# An antibody Fv against archaeal elongation factor 1-beta

The binder covers a largely acidic surface of elongation factor 1-beta, where two helices lie beside two loops. Nobody has made or tested these binders, so every structure and outcome below is a prediction.

Target sequence: MSEVIISFRIMPESTDTDMEKLRERAETIISKAGEIGKVEIQPVAFGLKAIIIHAVMDESKGSPDNVEEELNQLEEVNRAEIIDVRRTVDI

Starting binder: VH: QVQLVQSGAEVKKPGSSVKVSCKVSGGSFRSSYINWVRQAPGQGLEWMGRIAVGSGNTNYAQKFQGRVTITADESTSTAYMELSSLRSEDTAVYYCARKKSGSREEIWGQGTMVTVSS VL: DIQMTQSPSSLSASVGDRVTITCQASQDVFHSLNWYQHKPGKAPNLLISDADYLQTGVPSRFSGSGSGTHFTFTISSLQPEDIATYYCQHLTRNKIRTFGQGTKLEIK

In silico complex, binder last:
């Protein structure tokens, strides 16, 4: 079974969001389905930042779409979305 | 510590409006999510809506859409819930509840009894 | 629309009993399920977040489990002060909170 690298972008609802605590909540959710790789915090506009989490997932451990939906159910999340999907054979 | 203090009990006539206040002290107001929940006599908990103070975004339960308005005043660290076109079935205890961004904790106000009678 | 259905609607038990309440979601809510206690004359109180995360200061006799559509709330040894109505609750991506209908717990 080949591993898949999934990149999640998490947009908070406001600039007053505690980004480190949001990152911790998001990592907890993603860790149930995969292994956390790189985590980035990117400015996107006028004080607003996004969290980018790259995770390695095995098809047997969970669905990336389910992880995306669970992330969207966090109160402080405006939008969570998968922005990139790579298979290890595509490197 | 964080406290939520709500305005006092109100008696209202059908067709009127009520505006309940919820003052947050001891914590950051802008990072708060303020939810409004009511309980009518003999009924369960019923979510009405919420405001994300930092963005001003609101979300309302469909049942109350068009009758409820939730606002926040940052200068006084106070959230408000206004319910219009009151009916007798709006008689209930109204609660505000605060969740801070990133926190798993939730703090509740003491409740405000609103009685709607002719 | 997500519906949360609790079972049973009411329950009588003796001090020291193990009490179990269930919550069924109409669709998959993953781990996004909270449990509240509402005692007469007091504000509701969050006991458990994210299906199984016990809030600070909540006695260890309280616990939760489950994921997906079926969730369980347990009091391992019922105490007199646990008389309350218990609610499950879910938060949707559209920031709508939905409570179950409640389970009224009485002693004896």
């Amino acid at each position: 079974m080949s591993e898949v690298i999934i990149s999640f972008r998490i947009m908070p609802e406001s600039t007053d969001t505690d980004m480190e605590k949001l990152r911790e909540r998001a990592e907890t959710i993603i860790s149930k389905a995969g292994e956390i790789g790189k985590v980035e915090i990117q400015p996107v506009a006028f004080g607003l930042k996004a969290i980018i989490i790259h995770a390695v997932m095995d098809e047997s451990k969970g669905s990336p779409d389910n992880v995306e939906e669970e992330l969207n159910q966090l109160e402080e999340v405006n939008r969570a979305e998968i922005i990139d999907v790579r298979r290890t054979v595509d490197i | 510590q964080v406290q939520l203090v709500q305005s006092g009990a109100e008696v209202k006539k059908p067709g009127s409006s009520v505006k309940v206040s919820c003052k947050v002290s001891g914590g950051s107001f802008r990072s708060s999510y303020i939810n409004w929940v009511r309980q009518a006599p003999g009924q369960g908990l019923e979510w009405m809506g919420r405001i994300a103070v930092g963005s001003g975004n609101t979300n309302y339960a469909q049942k109350f859409q068009g009758r409820v308005t939730i606002t926040a005043d940052e200068s006084t660290s106070t959230a408000y819930m206004e319910l219009s076109s009151l009916r007798s079935e709006d008689t209930a205890v109204y609660y505000c509840a605060r969740k801070k961004s990133g926190s798993r904790e939730e703090i509740w106000g003491q409740g405000t009894m609103v009685t709607v009678s002719s | 629309d997500i519906q949360m259905t609790q079972s049973p609607s009411s329950l009588s038990a003796s001090v020291g009993d193990r009490v179990t309440i269930t919550c069924q979601a109409s669709q998959d809510v993953f781990h996004s399920l909270n449990w509240y206690q509402h005692k007469p004359g007091k504000a509701p109180n969050l006991l458990i977040s994210d299906a199984d995360y016990l809030q600070t200061g909540v006695p260890s006799r309280f616990s939760g489990s489950g994921s997906g559509t079926h969730f369980t709330f347990t009091i391992s040894s019922l105490q007199p002060e646990d008389i309350a109505t218990y609610y499950c609750q879910h938060l949707t991506r559209n920031k709508i909170r939905t409570f179950g209908q409640g389970t009224k717990l009485e002693i004896k």

Binder residues carry H: for the heavy chain or L: for the light chain, numbered sequentially along each rather than by an antibody scheme. Unprefixed residues are the target's. The loops span Glu13 to Asp18 and Leu74 to Val77; one helix carries Lys21, Arg25 and Lys32, and the other Asn66 to Gln73. The starting binder is our first lead.

## Around Glu75 and the neighboring helix

We begin with H:A52P + L:L91W + L:K95I. H:Ala52 grazes Glu13, L:Leu91 rests against Glu75, and L:Lys95 touches Glu75 while hydrogen-bonding to the backbone of Asn72, Leu74 and Val77. Following these mutations, predicted binding is much weaker. The tryptophan lies against Arg25 and Leu74, the proline and isoleucine make no lasting contact, and the heavy chain loses bonds to Glu13. Isoleucine cannot donate hydrogen bonds to backbone carbonyls as lysine does, which may explain part of the loss.

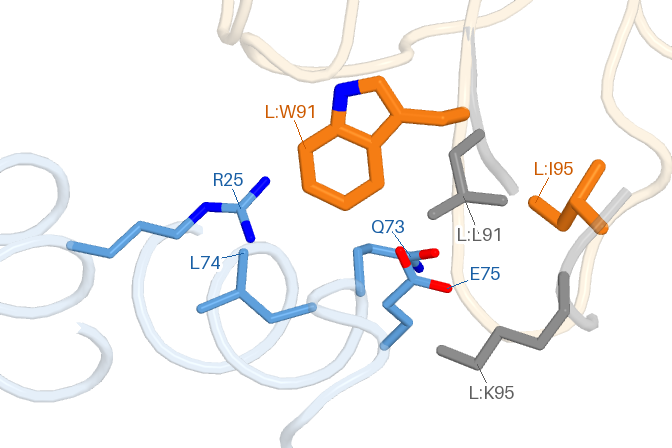
L:K95I and L:L91W near Arg25, Leu74 and Glu75, with the old binder overlaid on the new pose (old side chains gray, new ones orange, target blue). The close-ups each come from a single predicted structure, whose polar contacts are dashed; the description keeps to bonds found in a majority of the models.

In H:S31K + L:R97H, the serine only brushes Asp16, while the arginine forms a salt bridge with Glu75. This pair likely makes a far poorer binder than the current lead. No reliable pose emerges, so the contacts cannot tell us which mutation is responsible.

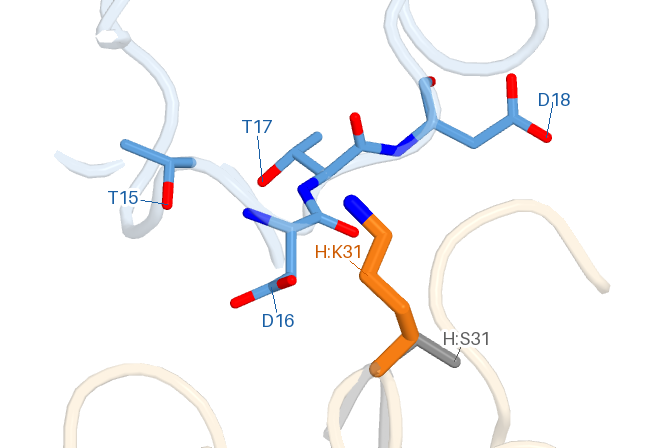
H:S31K beside Asp16 and Thr17, overlaid on the earlier pose.

H:S31H + L:R93N changes the same serine and an arginine that lies along Glu69 and Asn72, pairing with the first and hydrogen-bonding to the second. My read is a probable large loss in affinity. The binder's placement becomes uncertain. Asparagine is short and neutral, so losing the Glu69 salt bridge is a plausible cause.

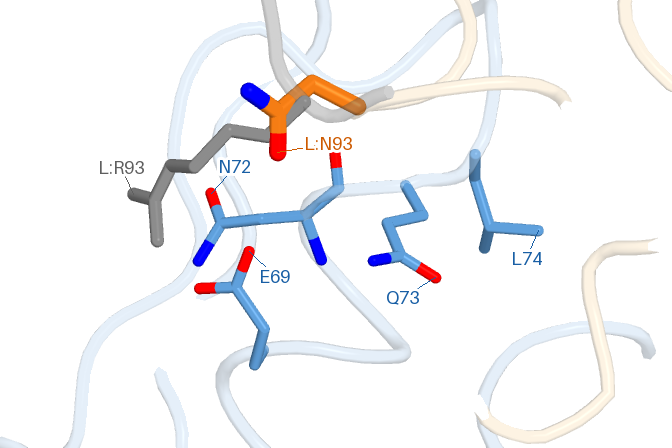
L:R93N beside Glu69 and Asn72, overlaid on the earlier pose.

H:N35H + H:K100E replaces an asparagine hydrogen-bonded to Glu75 and a lysine with no stable target contact. Following this change, the binder is predicted to bind more strongly, and it becomes the current lead. H:His35 keeps the Glu75 bond, H:Glu100 makes no steady contact either, and L:His31 gains a hydrogen bond to Lys32. Histidine may fit the site better, but these contacts do not clearly explain the gain.

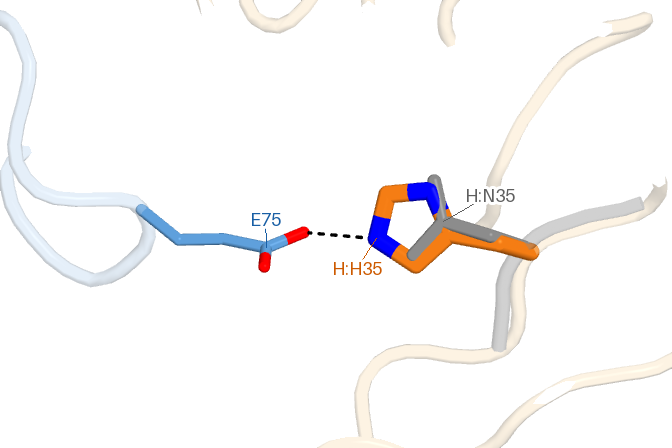
H:N35H beside Glu75.

## CDR-H3 and the light-chain contacts

H:S101K + L:R93P alters a serine hydrogen-bonded to the Asp18 backbone, along with the arginine that holds Glu69 and Asn72. The result is likely a much poorer binder than the current lead, with no dependable pose. Proline removes the positive charge and constrains the backbone, either of which could matter, though the new lysine may contribute too.

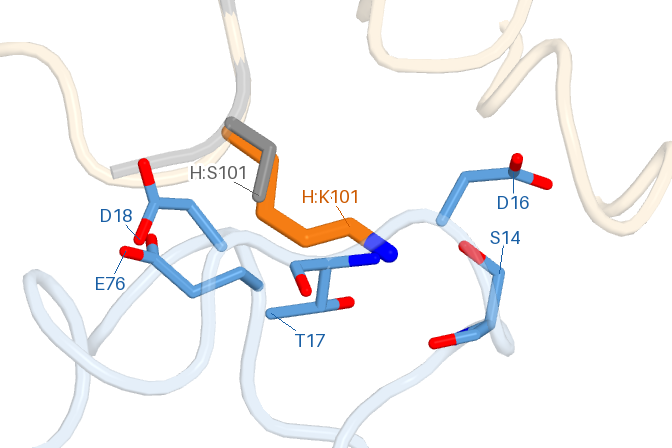
H:S101K near Thr17, Asp18 and Glu76, overlaid on the earlier pose.

L:H31Y + L:R93Y puts tyrosines in place of that same arginine and the histidine that touches Lys32 and hydrogen-bonds to it and Glu70. I read this as a probable steep drop in affinity. The model cannot place the binder with confidence. Tyrosine can hydrogen-bond, but it offers Glu69 no complementary charge, a likely handicap.

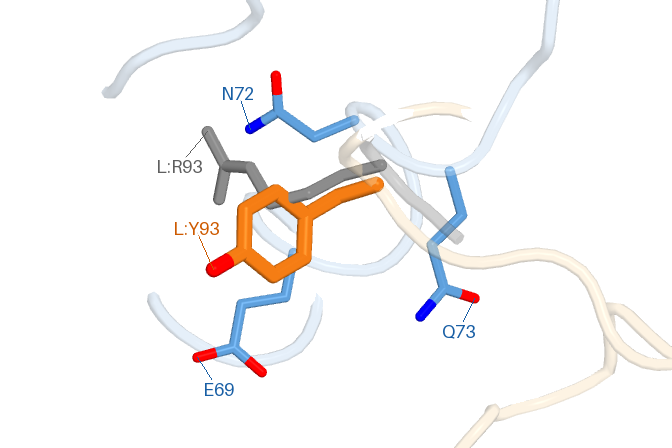
L:R93Y beside Glu69, Asn72 and Gln73.

Next comes H:Y33R + H:G102Y + L:L91Y. H:Tyr33 lies across Glu75 and Glu76, the H:Gly102 backbone hydrogen-bonds to Glu76, and L:Leu91 touches Glu75. After these mutations, modelled binding is far weaker and the pose unresolved. Adding rings at two close contacts may crowd the loop, even though the new arginine has a suitable charge.

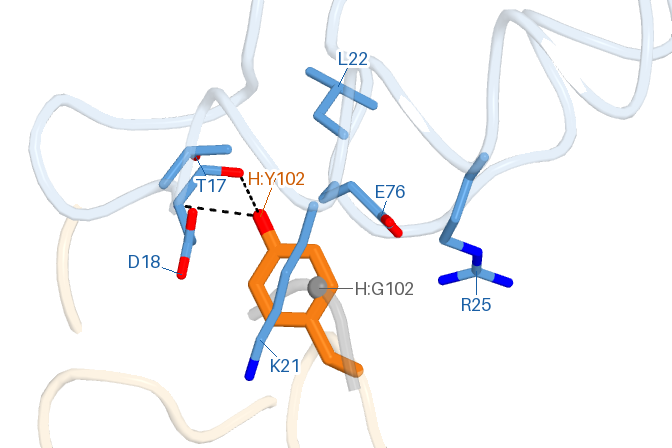
H:G102Y among Asp18, Lys21, Arg25 and Glu76.

## The two acidic loops and their surroundings

H:R50Y + H:G102D changes that glycine and an arginine that forms salt bridges with both Glu13 and Glu75. This design is likely a far poorer binder than the current lead. H:Tyr50 merely rests on Glu75, while H:Asp102 touches Lys21, sits near the like-charged Glu24 and lacks the backbone bond to Glu76. H:Lys99 picks up a salt bridge to Glu75, but apparently cannot replace a charge linking both loops.

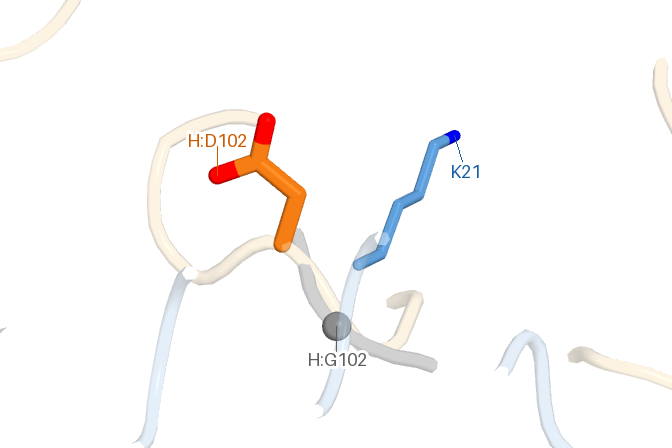
H:G102D beside Lys21, with the old binder overlaid on the new pose.

H:Y33W + H:G54D enlarges the ring over Glu75 and Glu76 and replaces a glycine that skims Ser14 and Asp16. My read is that affinity probably falls. The tryptophan keeps the packing and bonds to Glu13, and the aspartate bonds to Ser14 and Thr15. However, H:Asp54 sits near Asp16, and the bonds from H:Asn57 to Glu13 and H:Gly102 to Glu76 disappear. Repulsion and lost bonds may outweigh the additions.

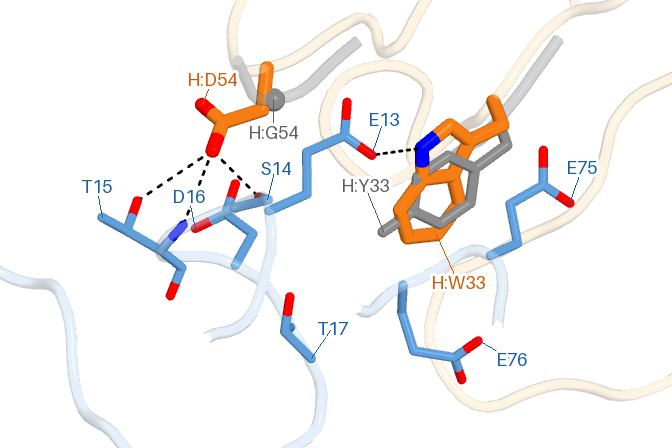
H:Y33W and H:G54D near Glu13, Ser14, Asp16, Glu75 and Glu76.

L:S32R + L:T92N changes two residues that make only glancing contact with Gln73. With these mutations, the binder is expected to bind more strongly, and it becomes the current lead. L:Arg32 lies against Glu70 and Gln73, while L:Asn92 remains marginal. The added packing by an acidic residue may help, despite nearby Arg25. The L:His31 bond to Glu70 and the L:Arg97 salt bridge to Glu75 both vanish, so neither appears essential.

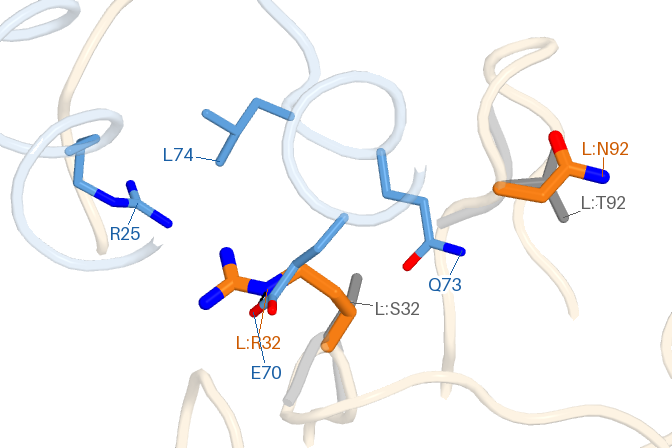
L:S32R and L:T92N near Arg25, Glu70 and Gln73.

H:R50P + H:S101A + L:H31F replaces the arginine bridging Glu13 and Glu75, the serine bonded to Asp18 and the histidine bonded to Lys32. This is likely a much poorer binder than the current lead, and no trustworthy pose is found. None of the new side chains can form a hydrogen bond, which probably suits this polar surface badly.

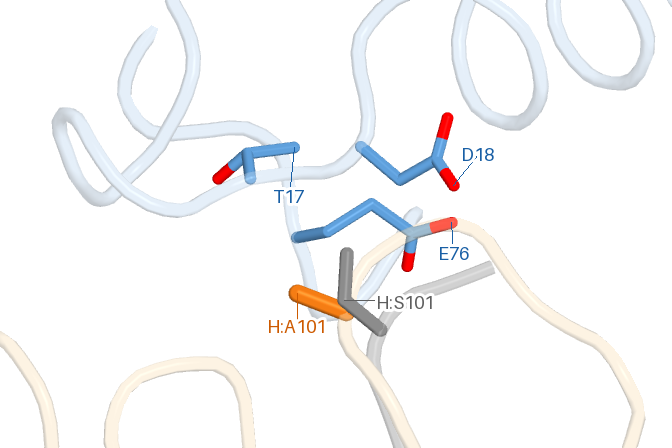
H:S101A near Thr17, Asp18 and Glu76.

H:R50K + L:L91K + L:N92D changes the bridging arginine, the leucine against Glu75 and the asparagine at the edge of Gln73. I expect a large loss in affinity here, and the binding geometry is undetermined. Lysine keeps the charge at H:50 but may not span two carboxylates as arginine's broad tip can; the light-chain mutations could equally be responsible.

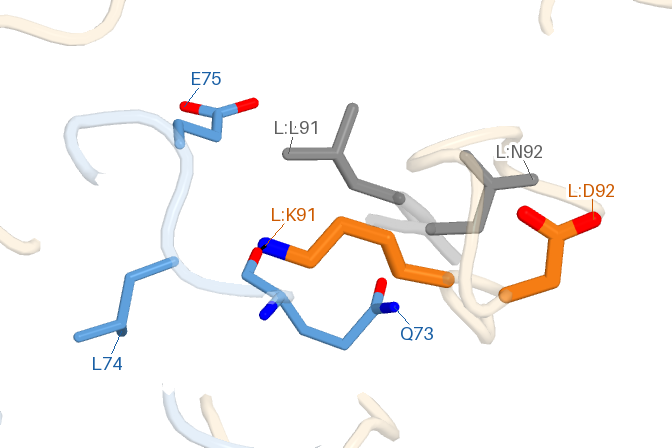
L:L91K and L:N92D near Gln73, Leu74 and Glu75.

## From Asp16 across to the Glu69 helix

H:S31R + H:G54S + H:S101D alters the serine grazing Asp16, the glycine near Ser14 and Asp16, and the serine bonded to the Asp18 backbone. Following these mutations, predicted binding is stronger, and this design becomes the current lead. H:Arg31 bonds to the Asp16 backbone, and H:Ser54 to Ser14 and Asp16. H:Asp101 keeps the Asp18 bond and touches Thr17, although it approaches the like-charged Glu76. H:Ser55 also gains a bond to Glu13. This richer network plausibly explains the gain, with neutral serine avoiding the repulsion seen with aspartate at H:54, but no single mutation can take the credit.

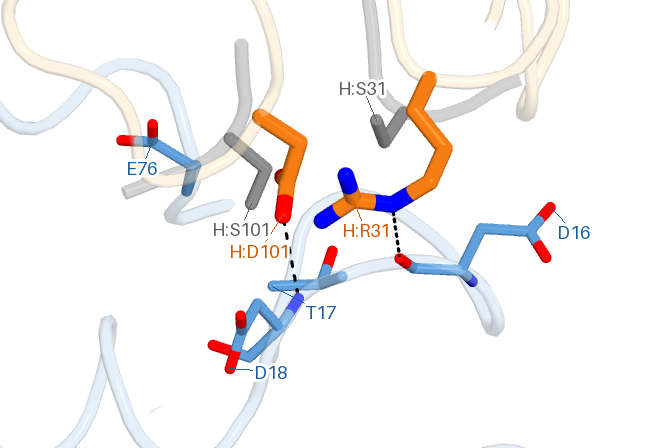
H:S101D and H:S31R near Asp16, Thr17, Asp18 and Glu76.

H:G102P + L:F30M + L:L91R changes the glycine bonded to Glu76, the leucine on Glu75 and a phenylalanine spread over Asn66, Glu69, Glu70 and Gln73. The design is likely far poorer at binding than the current lead, and it settles into no convincing pose. Proline has no backbone NH to donate, and methionine may cover the helix less well than a flat ring.

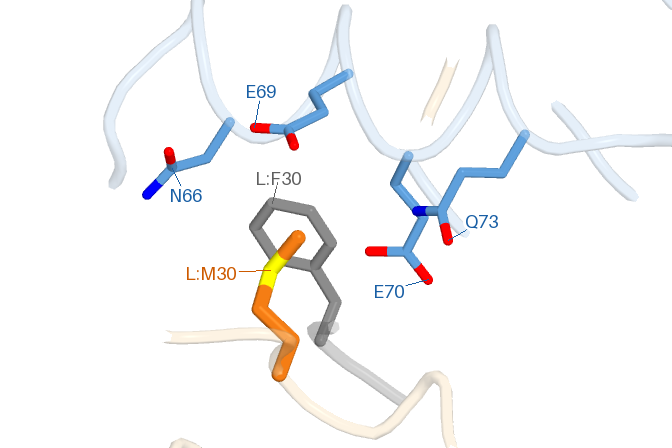
L:F30M beside Asn66, Glu69, Glu70 and Gln73.

H:R30S + H:D101S + L:R93Y replaces the arginines paired with Asp16 and Glu69 and returns the aspartate by Thr17 and Asp18 to serine. My read is a probable major loss in affinity, with the pose left uncertain. Earlier leads tolerate serine at H:101, so the two missing salt bridges are the likelier cause.

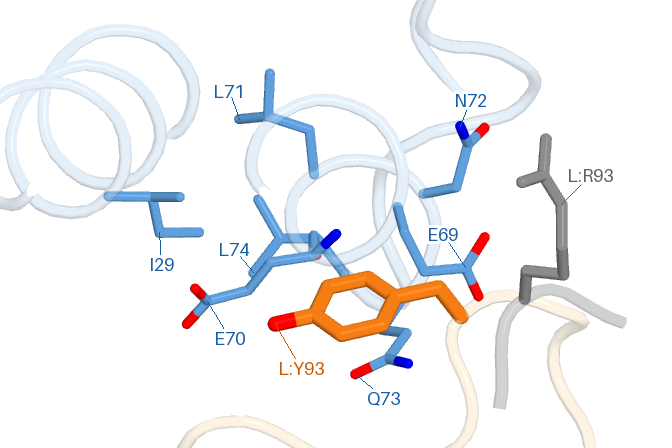
L:R93Y near Glu69, Asn72 and Gln73, overlaid on the earlier pose.

H:R30Y + L:L91K changes the arginine paired with Asp16 and the leucine against Glu75. After these mutations, computed binding is much weaker. H:Tyr30 touches and hydrogen-bonds to Asp16, but H:Ser54 loses its hold there. L:Lys91 bonds to Gln73 rather than pairing with Glu75. Giving up a salt bridge and the leucine's packing probably costs more than the new bonds return.

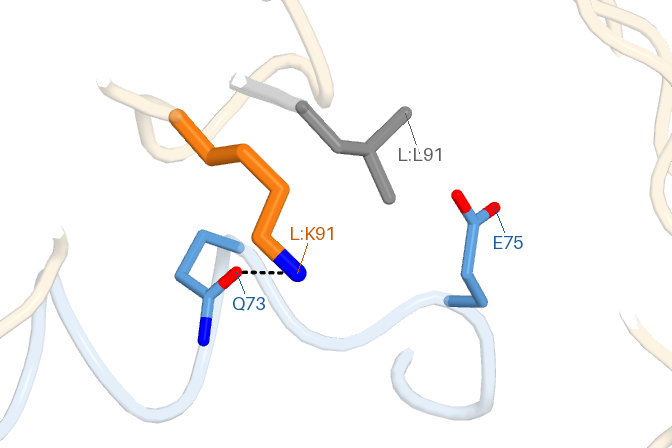
L:L91K near Gln73 and Glu75.

## The whole interface

The best design carries H:S31R + H:N35H + H:G54S + H:K100E + H:S101D + L:S32R + L:T92N. It is predicted to bind far better than the starting binder, with a confidently modelled interface.

Final binder: VH: QVQLVQSGAEVKKPGSSVKVSCKVSGGSFRRSYIHWVRQAPGQGLEWMGRIAVSSGNTNYAQKFQGRVTITADESTSTAYMELSSLRSEDTAVYYCARKEDGSREEIWGQGTMVTVSS VL: DIQMTQSPSSLSASVGDRVTITCQASQDVFHRLNWYQHKPGKAPNLLISDADYLQTGVPSRFSGSGSGTHFTFTISSLQPEDIATYYCQHLNRNKIRTFGQGTKLEIK

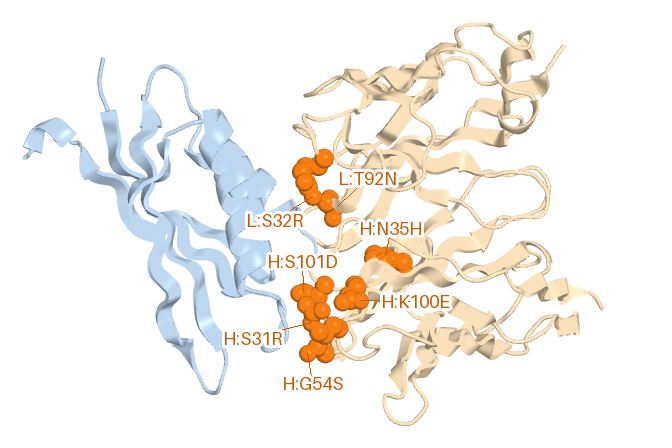
The final complex, with the target pale blue, the binder pale orange and side chains that differ from the start as orange spheres.

Because mutations always come in groups, lessons about single positions are inferences. The predictions favor positive charges placed against particular acids: H:Arg50 between Glu13 and Glu75, H:Arg30 at Asp16, H:Lys99 at Glu76 and L:Arg93 at Glu69. They also favor hydrogen bonds to the loops, from L:Lys95 and H:Arg31 to the backbone and from H:His35 and a small neutral H:Ser54 to nearby residues. Packing comes from H:Tyr33 and L:Leu91 around Glu75, and from L:Phe30 and L:Arg32 along the Glu70 helix.

The predictions argue against replacing the arginines at H:30, H:50 or L:93, adding a side chain at H:Gly102, or putting an acid at H:54 beside Asp16. Every design with an aromatic or basic residue in place of L:Leu91 also fares much worse. Positive charge alone is not enough on this acidic surface: the favored designs keep the central contacts and add polar ones around the edge.